The design is a nanobody against an FAD-binding FR-type domain-containing protein from an Acidobacteriota bacterium. Every binding verdict here comes from evaluating computed structures, so neither structures nor outcomes are measured.

Target: MTKEGPQELAVGSYTVEVIRCRDLSSTVRSFELRFIDLDCFEFEPGQSIAIEFTLEGSQYIRPYSIASPPRRDNTLEICARYNPGGPGTRFLWALKPGTRFTITGPQGSFLLQASRIRDCIFIAAGTGIAPLRSMLYAVLEREEEPHVTLLFGVRDQADCLYDEEFVALARRNKNFSYRTVLSRPSNGWAGLRGYVQHHVEDAVNNRTALDVYVSGMTEMVEEIRQMLLGLGLDESSIHYEKFS

Starting nanobody: EVQLVESGGGLVQAGDSLRLSCTASGRTSNIFAVAWFRQAPGKEREFVSVILIGSRLTDYADSVRGRFSISADSAKNTVYLQMNSLKPEDTAVYYCAVADNSGSDGDYLPEDYDHWGQGTQVTVSS

Co-folded model of the target and the binder:
């Protein structure tokens, strides 16, 4: 019998079909994909896939974080920000339901901790929400019901990706707190203002036995990492992924 | 931590080839991608090529596509950049960089890379 050590999931190449494209904001679109010849795609929350495509005779490869949780079905979701100069965006924005293409994966080491159960804080900005959304669903299925906080920073309410979904999750799960931080809110916003960095200490709430997952721009991630260390968390409790 | 050492740079003539090496040491098990960037005098650091370690997929800047080839030898913890048909415009300091994680936007920018080598000079004379 073959003995497996700590599991590294096998990397494969798969044909997927677009089921649905949905605008999450004026600049962010999600893509729901179905595997053609695979009943279940195995991955760990936080991992990415790579898309291969051709534009005007040139080949390109672009990775995207998986935004959906691991499920016992043949679907996968990614989201992407529109970047006019980016080949990945040019390819993705031309997709229609029914279009087929190849993905390769899974890959990545920004992972939800599986070996211990502690309270979790997820801190995201922009499309950094994608891997954390995958993690959030997985954590909320845990029988231990650890306390979970999502601290999500965007400019305005229109930029709150997956907002209605997270509100609904917070209503259904007593152990989940969803906190949106708006840096440039429209009139009438009664919630948190500024940047997520300004609300980290409140979310930590004098705890050090936490796992904190941070996903966003480099400056945000570095600032939050230093704040968490100053609040007494050790390095092994701070997990992060940086976006440009 | 990961340490990166580049080698293989030098002075060559236009049309020549060079092979750069980037050897990683330390904690290498979490590496998602290895990339080459270059910086010419007075210019910003620009992307050259990348290999995704898990999938082995590769990508290239348009200015080098078809001339440069990136590969990995996992047994030696080394990534290579084979540079063929070199042009004076390829003159730069070449940097190896590693990323532990991917971003969701799918682009490769210098700020996405966590660890950098010290660089190796490539000079292409006309």
């Amino acid at each position: 019998m073959t003995k497996e050590g700590p599991q590294e999931l096998a990397v494969g190449s798969y044909t997927v079909e677009v089921i649905r494209c949905r605008d999450l904001s004026s600049t962010v679109r999600s893509f729901e994909l179905r595997f053609i010849d695979l009943d279940c795609f195995e991955f760990e929350p936080g991992q990415s896939i790579a898309i291969e495509f051709t534009l005007e005779g040139s080949q390109y490869i672009r990775p995207y974080s998986i935004a959906s949780p691991p499920r016992r079905d043949n679907t996968l979701e990614i989201c992407a920000r529109y970047n006019p100069g980016g080949p990945g965006t040019r390819f993705l924005w031309a997709l229609k339901p029914g279009t087929r293409f190849t993905i390769t994966g899974p890959q990545g080491s920004f992972l939800l901790q599986a070996s211990r159960i502690r309270d979790c804080i997820f801190i995201a900005a922009g499309t950094g929400i994608a891997p954390l959304r995958s993690m959030l669903y997985a954590v909320l299925e845990r029988e231990e019901e650890p306390h979970v906080t999502l601290l999500f920073g965007v400019r305005d309410q229109a930029d709150c990706l997956y907002d209605e979904e997270f509100v609904a999750l917070a209503r259904r799960n007593k152990n989940f707190s969803y906190r949106t931080v708006l840096s440039r809110p429209s009139n009438g916003w009664a919630g948190l203002r500024g940047y997520v960095q300004h609300h980290v200490e409140d979310a930590v709430n004098n705890r050090t036995a936490l796992d904190v997952y941070v996903s966003g721009m480099t400056e945000m991630v570095e600032e939050i990492r230093q704040m968490l260390l100053g609040l007494g968390l050790d390095e092994s409790s701070i997990h992060y992924e940086k976006f440009s | 931590e990961v340490q990166l050492v580049e080698s293989g740079g030098g002075l060559v003539q236009a049309g020549d080839s060079l092979r750069l090496s980037c050897t990683a040491s330390g904690r290498t098990s979490n590496i998602f991608a290895v990339a080459w960037f270059r910086q010419a005098p007075g210019k910003e650091r620009e992307f050259v090529s990348v290999i995704l370690i898990g999938s082995r997929l590769t990508d290239y800047a348009d200015s080098v596509r078809g001339r440069f080839s990136i590969s990995a030898d996992s047994a030696k913890n080394t990534v290579y950049l084979q540079m063929n048909s070199l042009k004076p415009e390829d003159t730069a300091v070449y940097y190896c960089a590693v990323a532990d994680n991917s971003g969701s936007d799918g682009d490769y920018l210098p700020e996405d890379y966590d660890h950098w080598g010290q660089g190796t000079q490539v000079t292409v004379s006309s």

Numbering runs sequentially along each chain, and residues are the binder's unless marked as the target's. In CDR1, F32 rests against target S48, P63, Q107 and G108. In CDR2, L52 and L57 cover target I61. D59 and CDR3's D107 form salt bridges with target R62, while D114 pairs with target K242. Each mutant is built on the best design so far, called the reference, and compared with it.

Problem: Is F32H worth synthesizing for tighter binding?

Solution: No, it is predicted to bind worse. F32 packs around target P63 and G108, whereas the histidine mutant finds no reliable pose. A smaller, more polar ring probably suits this patch less well.

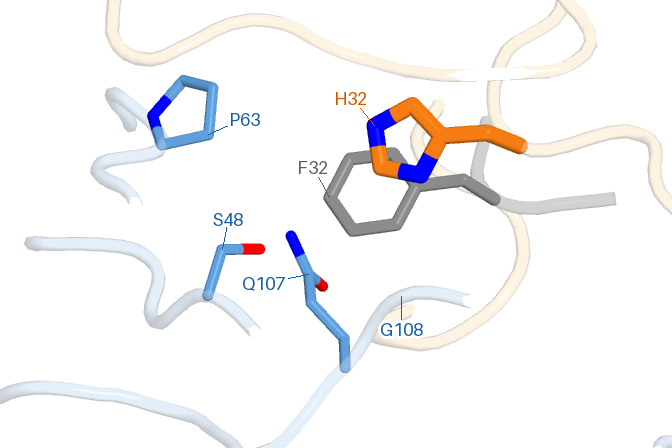
F32H near target S48, P63, Q107 and G108, with the old side chain gray, the new one orange and target residues blue. Only one of the repeated predictions is pictured each time, with dashes for its possible hydrogen bonds; the text counts only contacts that most of the models share.

Problem: Could G54D cost the binder some of its grip?

Solution: No, the predicted grip tightens greatly, and this mutant becomes the reference. In CDR2, G54 only grazes target V11 and Q107. Aspartate packs against target Q107 and hydrogen-bonds to the backbone of target G108, while S55 gains a bond to target Q107. These additions seem to outweigh a few contacts lost elsewhere.

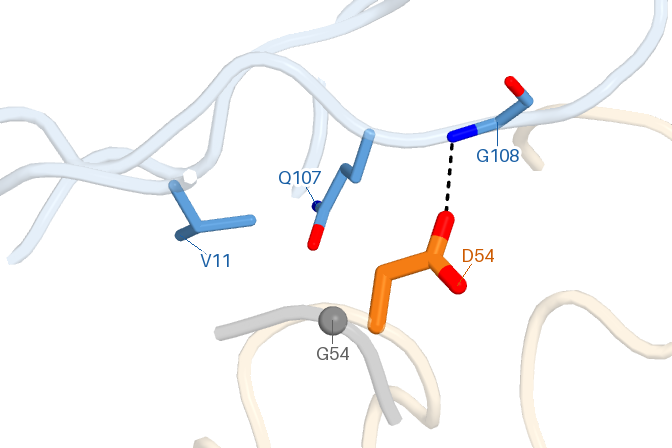
G54D with target V11, Q107 and G108.

Problem: Does L109E retain less affinity than the reference?

Solution: Yes, it is predicted to retain far less. L109 in CDR3 has no lasting target contact, yet the mutant cannot be placed with confidence. The contacts leave this loss unexplained.

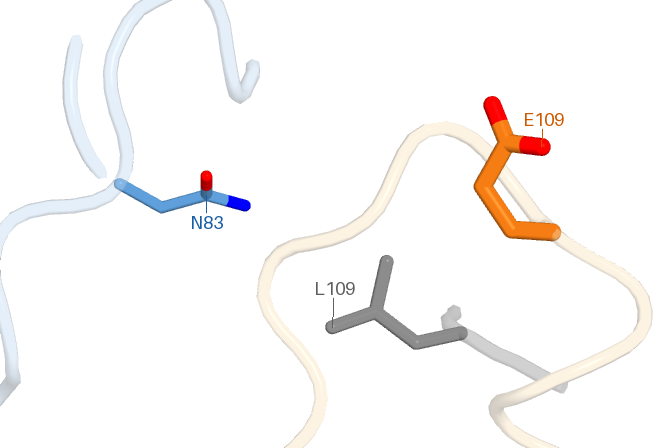
L109E with target N83.

Problem: Is Y108F+L109E deleterious to binding?

Solution: No, it is predicted to be about neutral, and the reference stands. In CDR3, Y108 hydrogen-bonds to the backbone of target I61 and packs against target R62 and P63; F108 keeps only the proline contact. E109 makes no stable contact, and D105 gains a bond to target T127. Since L109E alone fares badly, Y108F appears to offset it, though how is unclear.

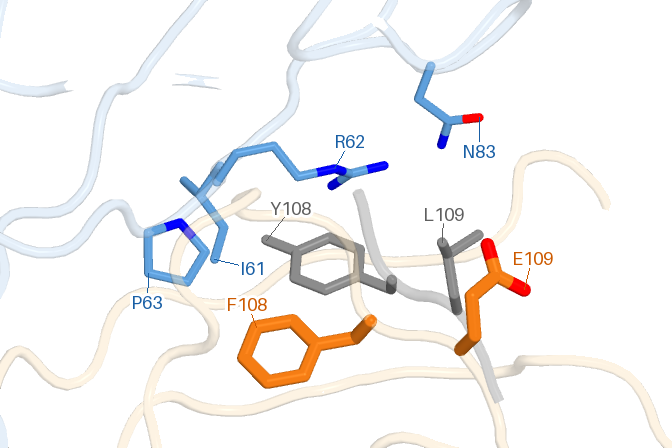
Y108F+L109E with target I61, R62, P63 and N83.

Problem: Does L52W+D107V reduce binding?

Solution: Yes, predicted binding falls sharply, and no dependable pose emerges. Tryptophan may crowd the spot where L52 brushes target A50, I61, P63 and Q107. Valine cannot reproduce D107's salt bridge to target R62 or hydrogen bond to target N83. Either edit could be responsible.

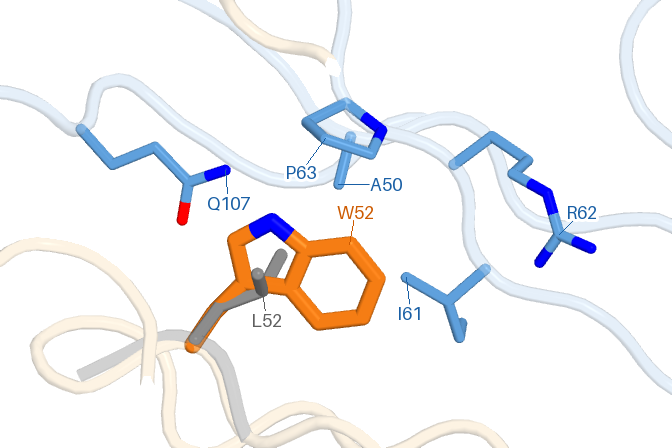
L52W, laid onto the reference pose, with target A50, I61, R62, P63 and Q107.

Problem: Would you keep Y108M or drop it?

Solution: Drop it; predicted binding suffers badly. Y108 lies against target R62 and P63, while the methionine mutant has no settled pose. Phenylalanine also lacks the hydroxyl but is tolerated alongside L109E, so the flat ring is probably what matters.

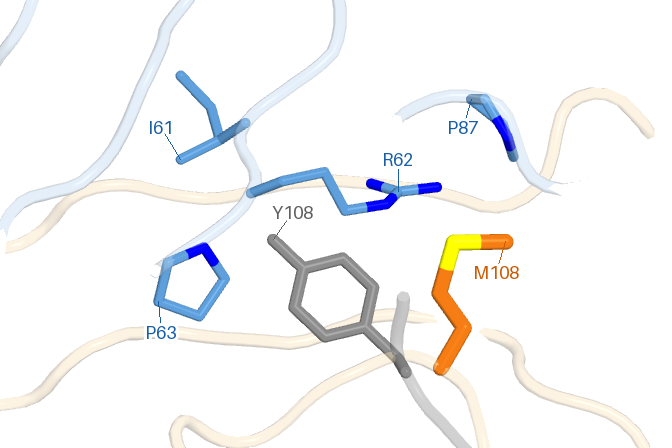
Y108M, laid onto the reference pose, with target I61, R62, P63 and P87.

Problem: Is A99M+Y108F worth making for tighter binding?

Solution: No, it is expected to bind worse. Neither residue at CDR3 position 99 holds a target contact. F108 packs against target I61 and R62 but leaves P63, and G106 trades its backbone bond with target P63 for one with target R62. The bulkier methionine may shift the loop, but it is not tested alone.

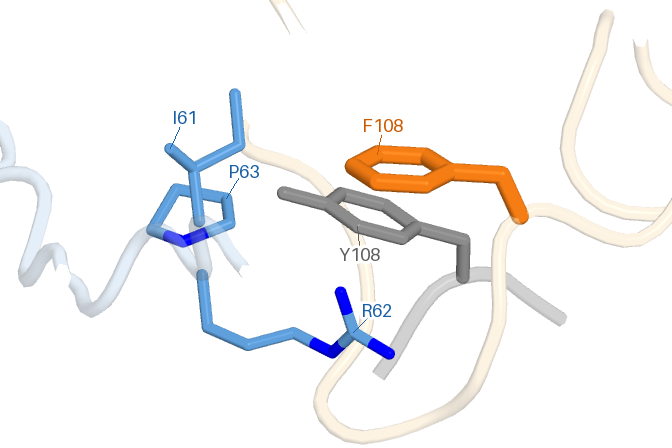
Y108F with target I61, R62 and P63.

Problem: Could F32Q weaken the binder's grip?

Solution: Yes, the modelled grip loosens greatly. F32's packing on target P63, Q107 and G108 gives way to an uncertain pose. Together with the histidine result, this suggests the patch prefers a nonpolar ring to a polar side chain.

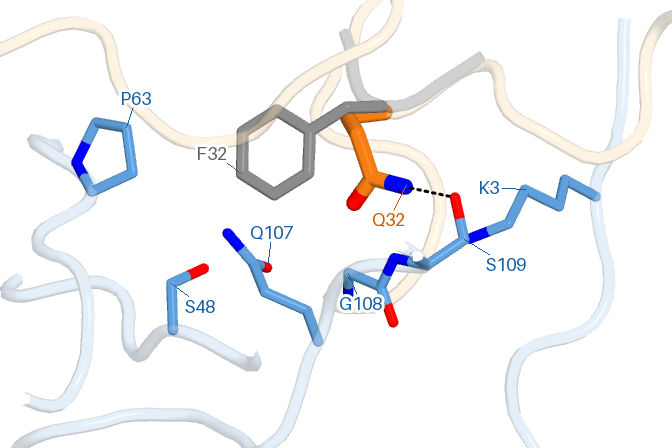
F32Q with target K3, S48, P63, Q107, G108 and S109.

Problem: Does L57V retain less affinity than the reference?

Solution: Yes, far less by prediction. L57 sits against target I61 and T104, and the valine mutant has no convincing placement. Valine is still hydrophobic, but it is shorter and branches nearer the backbone, so it probably cannot reach the same surface.

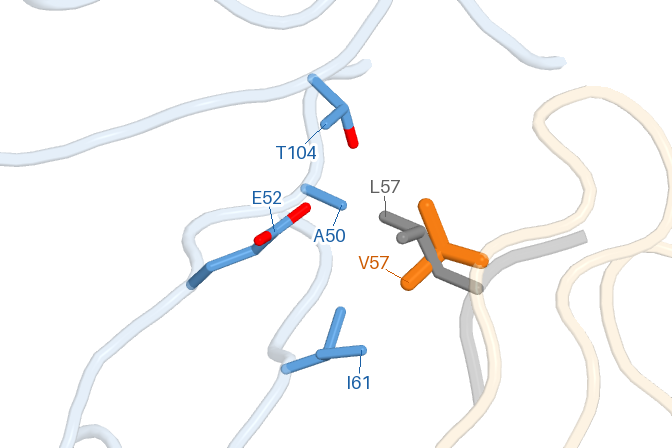
L57V with target A50, E52, I61 and T104.

Problem: Is S104W deleterious to binding?

Solution: Yes, it is predicted to be strongly deleterious. S104 in CDR3 only skims target P63, yet tryptophan leaves the binder without a reliable pose. A light contact need not mean there is room for a large side chain.

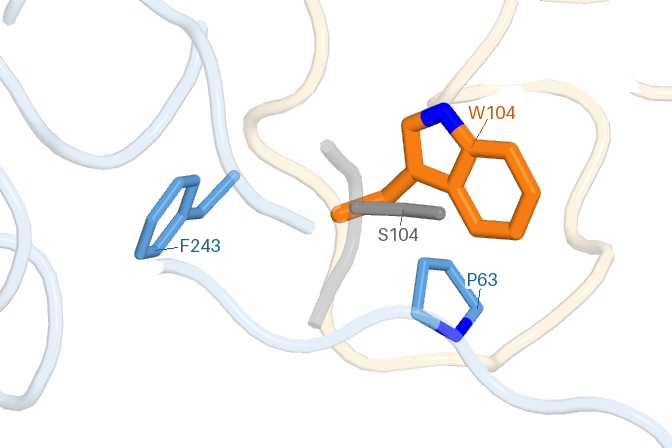
S104W with target P63 and F243.

Problem: Does S55G+S102D reduce binding?

Solution: Yes, computed binding drops steeply, and the pose becomes uncertain. S55 hydrogen-bonds to target Q107, and S102 to target E241. Glycine removes the first hydroxyl, while aspartate replaces the second with a negative charge that the glutamate would likely repel. Their effects cannot be separated here.

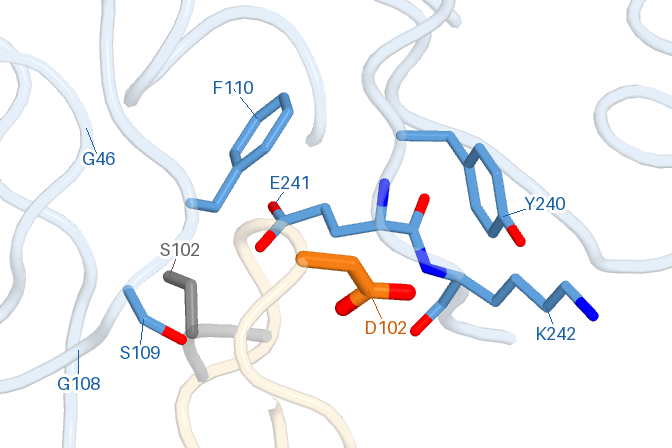
S102D, laid onto the reference pose, with target G46, G108, S109, F110, Y240, E241 and K242.

Problem: Would you keep S102Y+S104M or drop it?

Solution: Drop it; binding is predicted to suffer greatly. Y102 packs against target P63 but gives up serine's bond to target E241. M104 goes from serine's light touch to packing against target S65, T127, A130, P131 and F243. The added packing evidently fails to compensate, perhaps for the lost bond or for crowding of the loop.

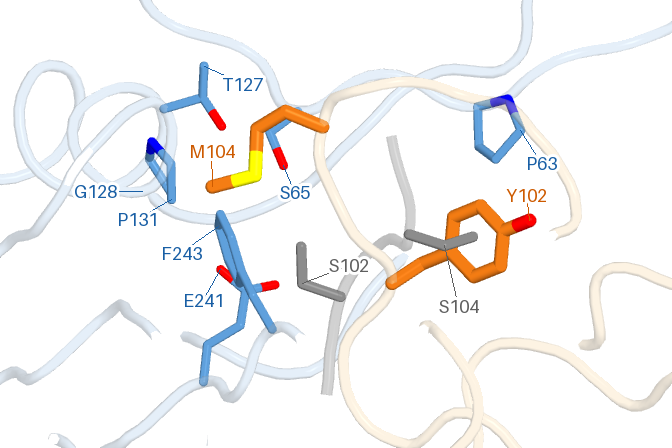
S102Y+S104M, with the old binder laid onto the new pose, near target P63, S65, T127, G128, P131, E241 and F243.

Problem: Is D100Y+Y108F worth synthesizing for tighter binding?

Solution: Yes, it is predicted to bind better and becomes the reference. D100 in CDR3 has no lasting target contact, and Y100 only grazes target S109. F108 loses the hydroxyl bond but packs against target I61, R62 and P63. Elsewhere, D54 loses its bond to target G108, while T28 gains a backbone bond to target T2, N30 packs against target S109, and V34 meets target M1. The benefit may therefore be indirect, and neither edit can take sole credit.

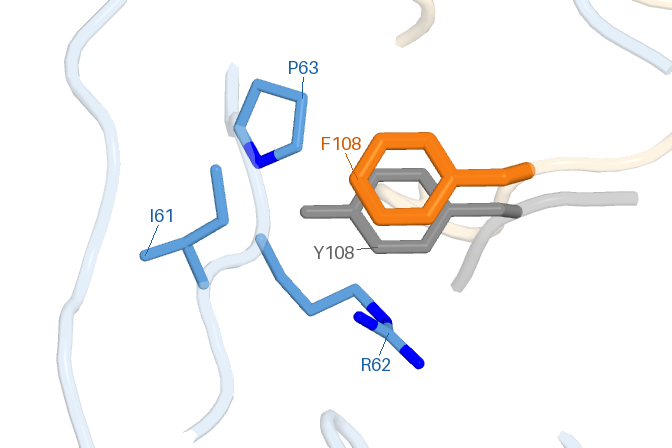
Y108F with target I61, R62 and P63.

Problem: Could F32Y+D107A cost the binder some of its grip?

Solution: Yes, the predicted grip loosens drastically, with no trustworthy pose. Tyrosine adds a polar hydroxyl where F32 meets target P63, Q107 and G108. Alanine removes D107's links to target R62 and N83. Both are plausible causes, and neither is isolated.

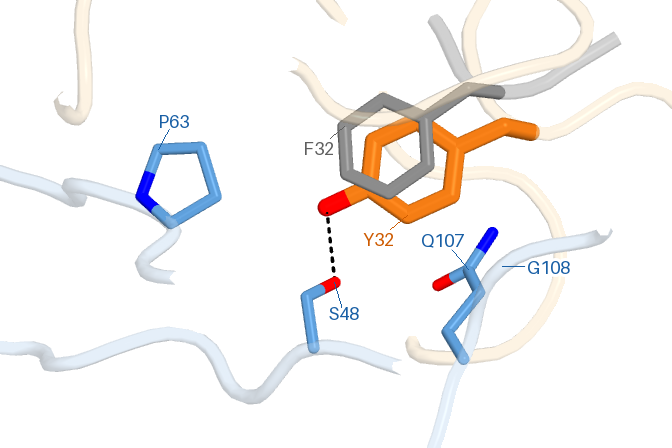
F32Y with target S48, P63, Q107 and G108.

The best design overall carries G54D+D100Y+Y108F. It has a confidently modelled interface and is predicted to bind far better than the start.

Final nanobody: EVQLVESGGGLVQAGDSLRLSCTASGRTSNIFAVAWFRQAPGKEREFVSVILIDSRLTDYADSVRGRFSISADSAKNTVYLQMNSLKPEDTAVYYCAVAYNSGSDGDFLPEDYDHWGQGTQVTVSS

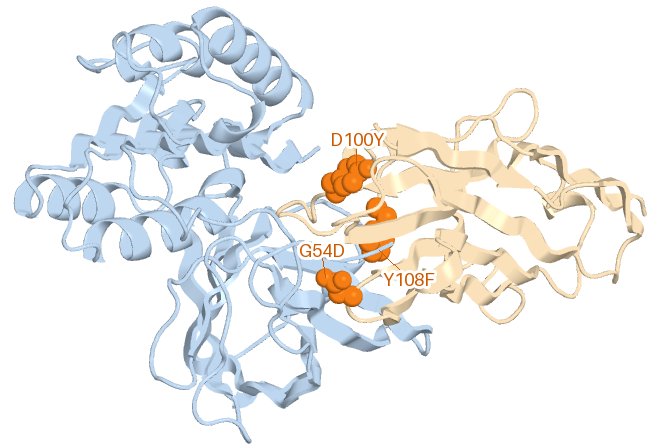
The final complex, with the target pale blue, the binder pale orange and side chains that differ from the start as orange spheres.

For this target, the predictions favor nonpolar cover over its I61 and P63: phenylalanine at binder position 32, leucine at 57 and an aromatic ring at 108. Around that patch they favor acids facing the target's basic residues, with D59 and D107 meeting target R62, D105 meeting R81 and D114 meeting K242. Aspartate at 54 gives the clearest single gain, and in the final model it pairs with target K3, as CDR1 also engages the target's N-terminus. Tyrosine at 100 is supported only together with F108.

The predictions also favor keeping small serines at 55, 102 and 104, which bond to target Q107, E241 and T127. They argue against polar replacements at 32, shortening 57, losing the ring at 108, adding bulk at 104 and making L109E alone. Removing the charge at 107 or placing an acid beside target E241 also looks risky, although that evidence comes only from paired edits.